# Side chains at the interface of a minibinder and a BolA-like protein

The target is a putative BolA-like protein from Vibrionaceae.

Target sequence: MDSVEVKNILDQALSIEELHVKGEGSHYEVIAIDASFEGMNRVKKQQLIYAPLMEYIQRNDIHAVSIKAYTPEEWERDKKLMSL

Starting binder sequence: GLEEVLEGAKLYRQVLEAMKAGGNLSEEDKRQLENVNQLIYYLEKIRDYGVEEELSELFDKIVEEKDVGEYIDKNIEEIREEVKKYLEEVEASQ

This is the structural model for those sequences.
Amino acid sequence: MDSVEVKNILDQALSIEELHVKGEGSHYEVIAIDASFEGMNRVKKQQLIYAPLMEYIQRNDIHAVSIKAYTPEEWERDKKLMSL
Amino acid sequence: GLEEVLEGAKLYRQVLEAMKAGGNLSEEDKRQLENVNQLIYYLEKIRDYGVEEELSELFDKIVEEKDVGEYIDKNIEEIREEVKKYLEEVEASQ
């Protein structure tokens, strides 16, 4: 499954302001930025993103996913550290 | 805190269980599933005893990661052993 398909799944299931999905070998990297993440703990944000992907993991369409979830404020601060 | 680490471990287990249901569980993944099941068991006992404060530095380190599940995956054996040793100390003091 390519990264465009993964992005489309997330876009259809979630209302995320900014979503980046990249494939790296057998891994997918998801970066999700949304104001609604304010006040959520890190694991809760990851749960929301994993939920629509679980059936594809079970079907072996997705093997591994790295998820990073930010508020827009956190993203502006942290993206400088990530050199992105 | 303990509850956020427990949530993260349960999410990691949930991912592994989805892989298992699809027939995709490698031998390494089977070992990780055993490790995370043990970790969850130990954490729940520590919560039930009400003695989680001693592990607060460990829990804080885990939950500060952007990808808590990936951190747990990569460090599960070390995390499980630290938590297990603490639980053993608590139970020995009974």
């Amino acid at each position: 499954m390519d990264s465009v398909e993964v992005k489309n799944i997330l876009d259809q299931a979630l209302s995320i302001e900014e979503l980046h999905v990249k494939g790296e070998g057998s891994h997918y990297e998801v970066i999700a930025i949304d104001a609604s993440f304010e006040g959520m703990n890190r694991v809760k944000k990851q749960q929301l993103i994993y939920a629509p992907l679980m059936e594809y993991i079970q079907r072996n369409d997705i093997h591994a996913v790295s998820i990073k979830a930010y508020t827009p404020e956190e993203w502006e601060r942290d993206k400088k550290l990530m050199s992105l | 805190g303990l509850e956020e680490v427990l949530e993260g471990a349960k999410l990691y287990r949930q991912v592994l269980e989805a892989m298992k249901a699809g027939g995709n569980l490698s031998e390494e993944d089977k070992r990780q599933l055993e490790n995370v099941n043990q970790l969850i068991y130990y954490l729940e006992k520590i919560r039930d005893y009400g003695v989680e404060e001693e592990l607060s530095e460990l829990f804080d380190k885990i939950v500060e990661e952007k990808d808590v599940g990936e951190y747990i995956d990569k460090n599960i054996e070390e995390i499980r052993e630290e938590v297990k040793k603490y639980l053993e100390e608590v139970e020995a003091s009974q």

All structures and outcomes here are computed predictions, untested by experiment.

## The helix ends and the loop before helix 4

Step 1. Binder Val68, on helix 4, rests against target Val43. Does V68Y gain or lose affinity relative to the starting design, our first baseline?

Prediction: It loses affinity. The binder cannot be placed reliably, perhaps because the ring is too bulky here.

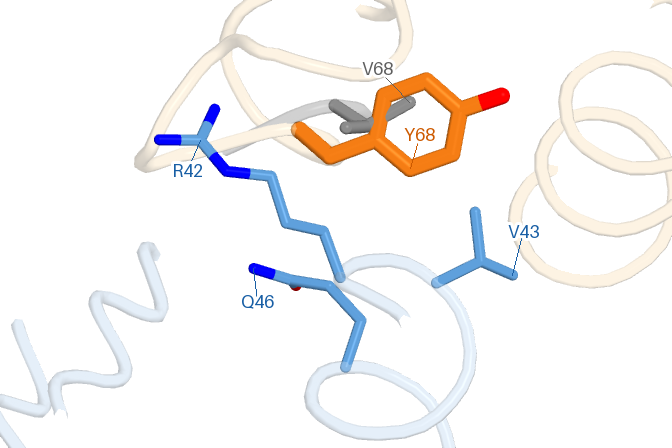
V68Y near target Arg42, Val43 and Gln46, with the old side chain gray, the new one orange and target residues blue. Dashes in these pictures mark polar contacts in a single prediction; a bond that most other predictions lack is treated as absent in the text.

Step 2. Binder Glu4, on helix 1, touches target Asn41. Does E4Q undermine the baseline?

Prediction: No, it keeps pace, although the pose changes and Gln4 has no lasting contact. Ties, like losses, leave the baseline unchanged.

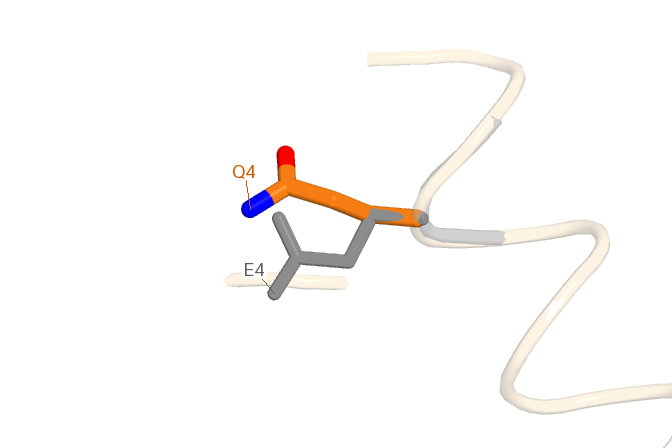
E4Q, with the old binder laid onto the new pose and no target residue close enough to draw.

Step 3. Asp67, in the binder's loop, hydrogen-bonds to target Gln46, Ser66 and the Ile67 backbone. How would binding shift with D67T?

Prediction: It would probably not shift. Threonine keeps only the bond to the backbone, suggesting that the other two are dispensable in this design.

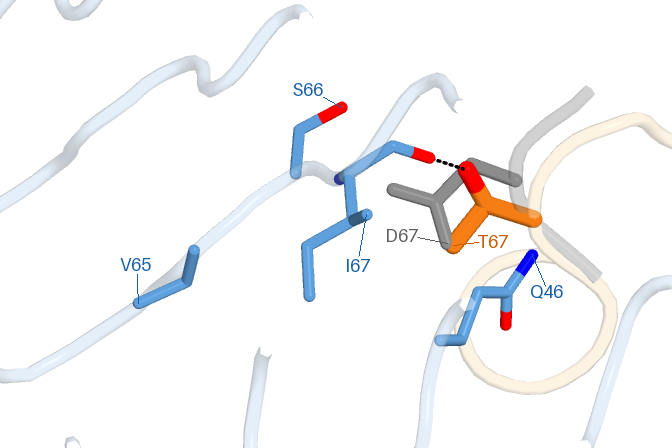
D67T beside target Gln46, Ser66 and Ile67.

## The far end of helix 1

Step 4. Binder Met19 grazes target Ile57 and His63. Does M19I gain or lose affinity?

Prediction: Neither; affinity is conserved. Isoleucine, also nonpolar, brushes the same pair just as lightly.

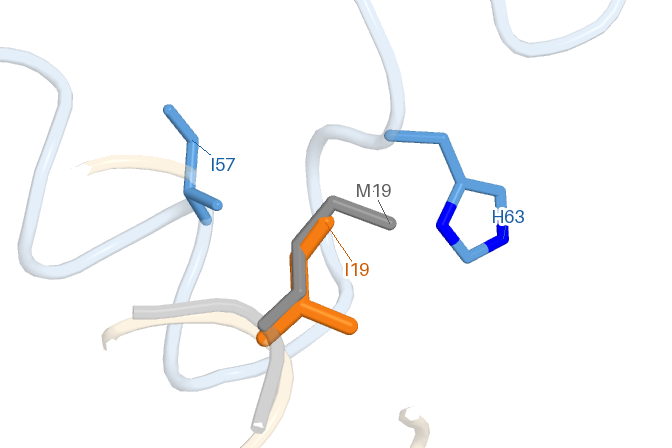
M19I beside target Ile57 and His63.

Step 5. Binder Val15 lies against target Tyr50 and Met54, while Glu65 in the binder's loop skims target Arg42. Does V15I/E65A undermine the baseline?

Prediction: No, it holds level. Ile15 keeps the same hydrophobic partners. Ala65 gains a backbone hydrogen bond to target Arg42 as binder Lys66 loses one to target Gln46, possibly an even trade.

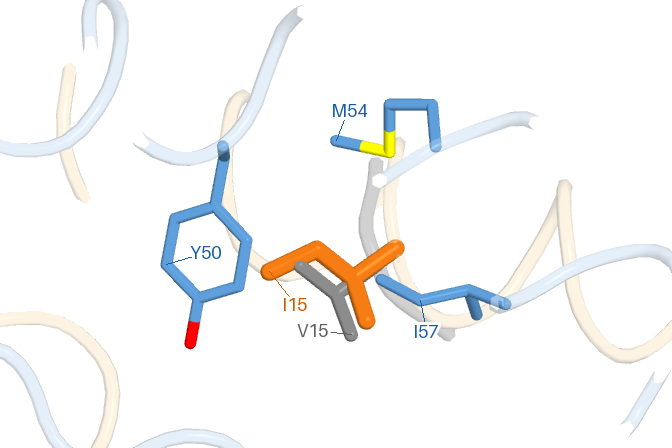
V15I beside target Tyr50, Met54 and Ile57.

Step 6. Return to binder Met19 and its faint contact with target Ile57 and His63. How would binding shift with M19K?

Prediction: It would probably strengthen, and this becomes the baseline. Lys19 leans on target Ile57 and hydrogen-bonds to the His63 backbone. Lysine likely suits the spot by combining a nonpolar stem with a donor tip, which methionine and isoleucine lack.

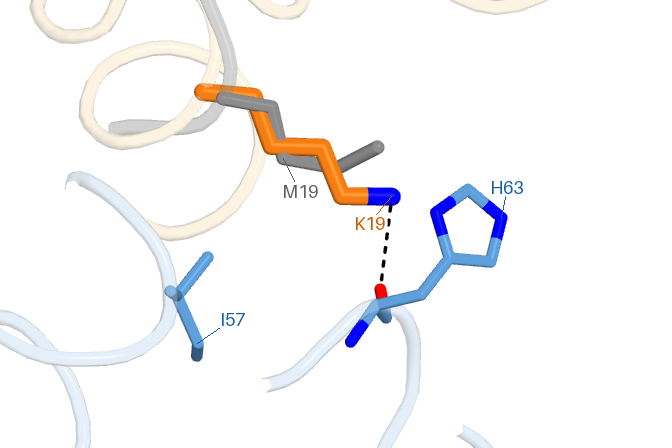
M19K beside target Ile57 and His63.

## Where the loop enters helix 4

Step 7. Binder Lys66 touches target Lys68, forms a salt bridge with target Asp78 and bonds through its backbone to target Gln46. Binder Val68 meets target Val43. Does K66E/V68P gain or lose affinity?

Prediction: It gains a great deal, and both swaps join the baseline. Glu66 lies against target Lys68 and hydrogen-bonds to Tyr70, despite the like charge of Asp78. Pro68 contacts target Arg42 and Val43, and the backbone of binder Gly69 now bonds to target Gln46. An acid may suit the neighboring lysine, and proline may steady the start of the helix, but their contributions cannot be separated.

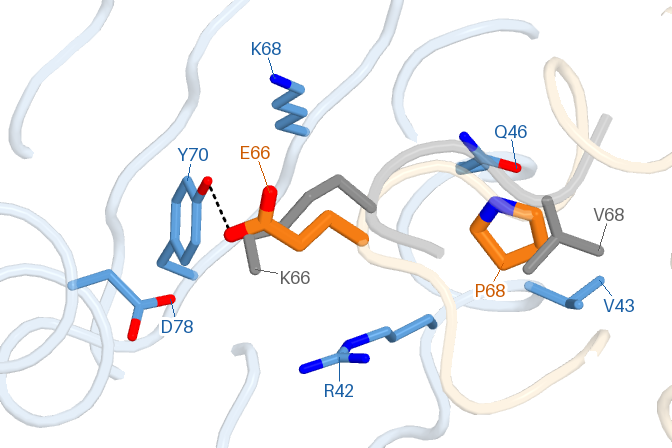
K66E/V68P among target Arg42, Val43, Gln46, Lys68, Tyr70 and Asp78.

## Along helix 1 and across to the loop

Step 8. On binder helix 1, Glu7 brushes target Asn41 and Val43, and Gly22 brushes target Gln58. The backbone of binder Glu64, on helix 3, bonds to target Arg42. Does E7W/G22R/E64Y undermine the baseline?

Prediction: Yes, severely. No dependable binding arrangement emerges. Three larger side chains may crowd the interface, but none can be singled out.

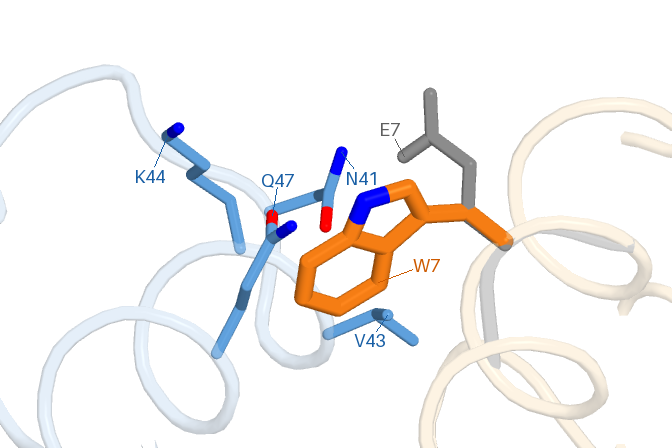
E7W laid onto the earlier pose, near target Asn41, Val43, Lys44 and Gln47.

Step 9. Binder Leu11 nestles among target Gln46, Gln47 and Tyr50. Binder Lys19 holds target Ile57 and His63, and the binder's Glu65 backbone bonds to target Arg42. How would binding shift with L11Y/K19M/E65Y?

Prediction: It would likely weaken sharply, and the binder's placement becomes uncertain. Restoring methionine undoes a favorable swap; the tyrosines may add to the cost.

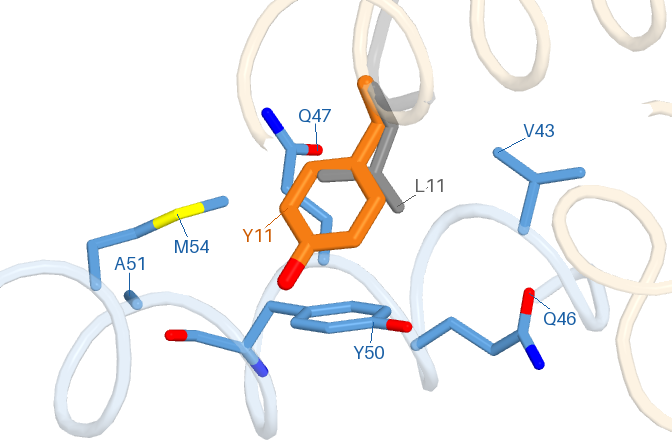
L11Y laid onto the earlier pose, near target Gln46, Gln47 and Tyr50.

Step 10. Binder Leu55, on helix 3, has no regular target partner, whereas Lys19 engages target Ile57 and His63. Does K19L/L55M gain or lose affinity?

Prediction: It loses heavily. Leu19 touches both partners without the hydrogen bond, and Met55 stays unengaged. Binder Ala18 picks up target Ile57, while binder Glu65 loses its bond to target Arg42. The missing lysine tip is a plausible cause, though L55M may contribute.

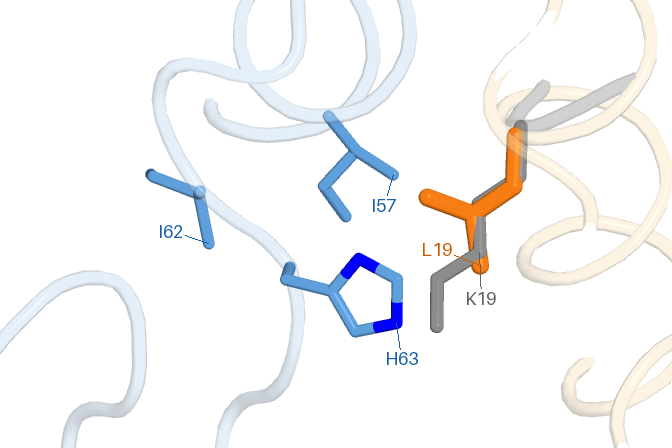
K19L beside target Ile57, Ile62 and His63.

Step 11. Take binder Lys19 again, bonded to target His63, along with binder Gly22, at the fringe of target Gln58. Does K19F/G22S undermine the baseline?

Prediction: Yes, badly, leaving no trustworthy pose. Phenylalanine cannot donate lysine's hydrogen bond, which may explain part of the loss.

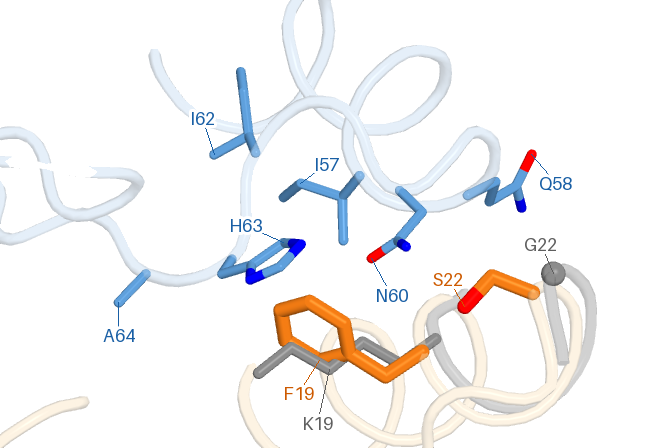
K19F/G22S near target Ile57, Gln58, Asn60 and His63.

Step 12. Binder Glu7 skims target Asn41 and Val43. In the binder's loop, the Glu65 backbone bonds to target Arg42, and Glu66 engages target Lys68 and Tyr70. How would binding shift with E7S/E65W/E66M?

Prediction: It would likely weaken greatly. Ser7 grazes target Val43, Trp65 finds no stable partner, and the backbones of binder Met66 and Val63 bond to target Arg42. Binder Asp67 loses its bonds to target Gln46 and Ile67, as does binder Glu4 to target Asn41. The loop seems to sit less well.

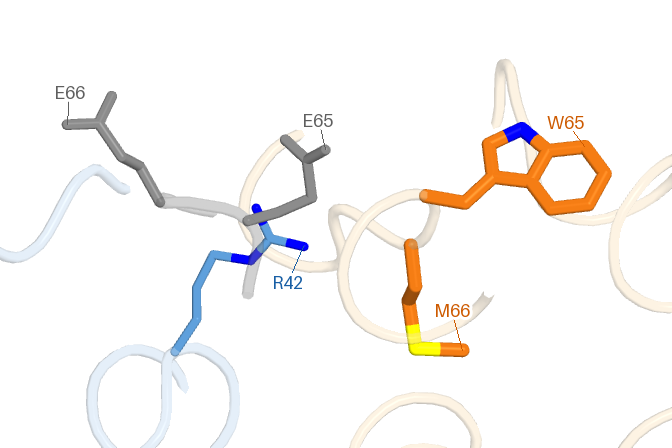
E65W/E66M near target Arg42, with the old binder laid onto the new pose.

Step 13. Binder Val15 fits against target Tyr50, Met54 and Ile57, while binder Glu7 just reaches target Asn41 and Val43. Does E7S/V15L gain or lose affinity?

Prediction: It loses a great deal. Leu15 keeps target Tyr50 and Met54 but drops Ile57, and Ser7 brushes target Val43 and Gln47. These small changes hardly explain the loss, and E7S, shared with the previous step, could be responsible.

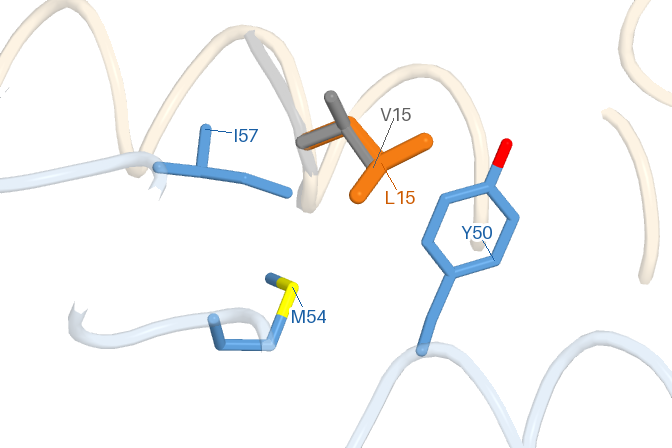
V15L beside target Tyr50, Met54 and Ile57.

## The loop and its flanking helices

Step 14. Binder Val63, on helix 3, grazes target Arg42, and binder Asp67 bonds to target Gln46, Ser66 and the Ile67 backbone. Does V63T/D67Q undermine the baseline?

Prediction: Yes, markedly. Thr63 remains peripheral, while Gln67 keeps only target Ser66. Binder Glu4, Glu66 and Gly69 also lose hydrogen bonds. Glutamine may be too long to make the bond to the target's backbone that aspartate and threonine both manage, though V63T could matter too.

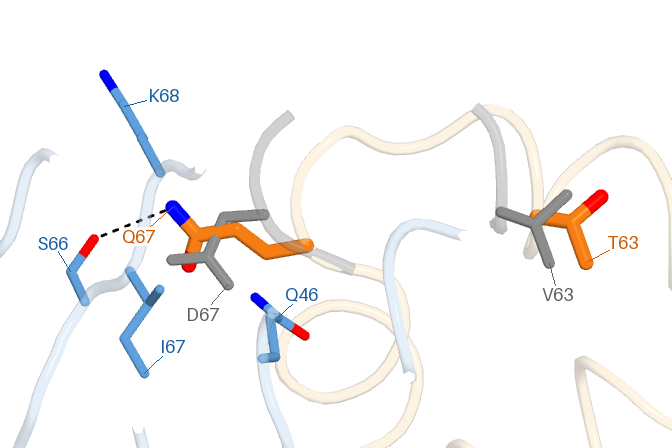
V63T/D67Q with target Gln46, Ser66, Ile67 and Lys68.

Step 15. Binder Glu65 and Gly69 bond through their backbones to target Arg42 and Gln46, respectively. Binder Asp29, on helix 2, has no persistent target contact. How would binding shift with D29E/E65A/G69V?

Prediction: It would probably strengthen, and all three swaps enter the baseline. Both backbone bonds survive, and Glu29 stays unengaged. Val69 now presses on target Gln46 and Tyr50, and binder Pro68 also reaches that glutamine. Added packing is the likeliest reason, although G69V is never tested alone.

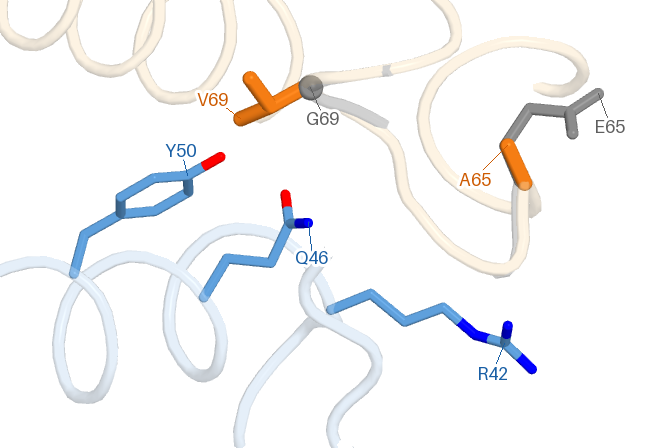
E65A/G69V beside target Arg42, Gln46 and Tyr50.

Step 16. Binder Gln14, on helix 1, touches target Met54, and binder Val63 skims target Arg42. Binder Glu66 forms a salt bridge with target Lys68 and a hydrogen bond with Tyr70. Does Q14L/V63E/E66D gain or lose affinity?

Prediction: Neither; affinity is conserved and the baseline stands. Leu14 and Glu63 keep their predecessors' contacts. Asp66 rests against target Lys68 and Tyr70, still near Asp78, and its salt bridge moves to target Arg42, perhaps offsetting the lost bonds.

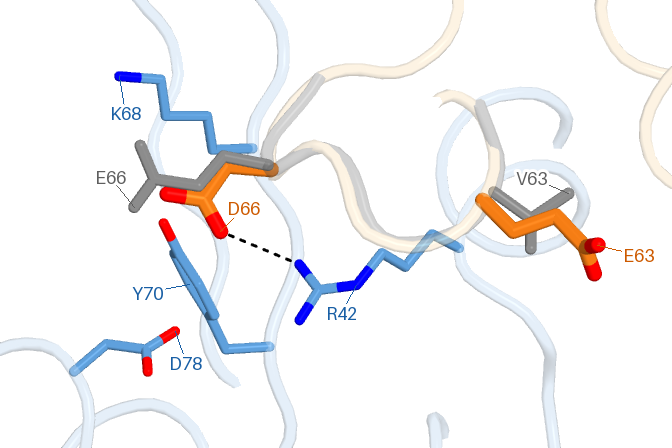
V63E/E66D near target Arg42, Lys68, Tyr70 and Asp78.

## The whole interface

The best design carries M19K/D29E/E65A/K66E/V68P/G69V and is predicted to bind far better than the start, with a confidently modelled interface.

Final sequence: GLEEVLEGAKLYRQVLEAKKAGGNLSEEEKRQLENVNQLIYYLEKIRDYGVEEELSELFDKIVEAEDPVEYIDKNIEEIREEVKKYLEEVEASQ

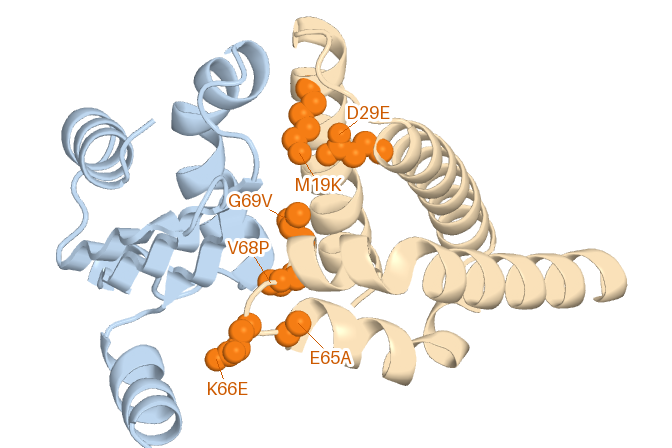
The final complex, with the target pale blue, the binder pale orange and side chains that differ from the start as orange spheres.

On binder helix 1, the predictions favor lysine at 19, lying along target Ile57 and bonding to the His63 backbone. The best design also retains aliphatic Leu11 and Val15 against the target surface around Tyr50 and Met54.

Around the binder's loop, they favor an acid at 66 near target Lys68 and Tyr70, and a short polar side chain at 67 that reaches the target's Ile67 backbone. Compact nonpolar residues follow, proline at 68 and valine at 69, covering target Arg42, Val43, Gln46 and Tyr50.

The predictions argue against tyrosine at binder position 68 and against trading Lys19 for a nonpolar residue. Aromatics at 7, 11, 64 or 65, serine at 7, leucine at 15, methionine at 66 and glutamine at 67 also warrant caution, though each appears only alongside other swaps.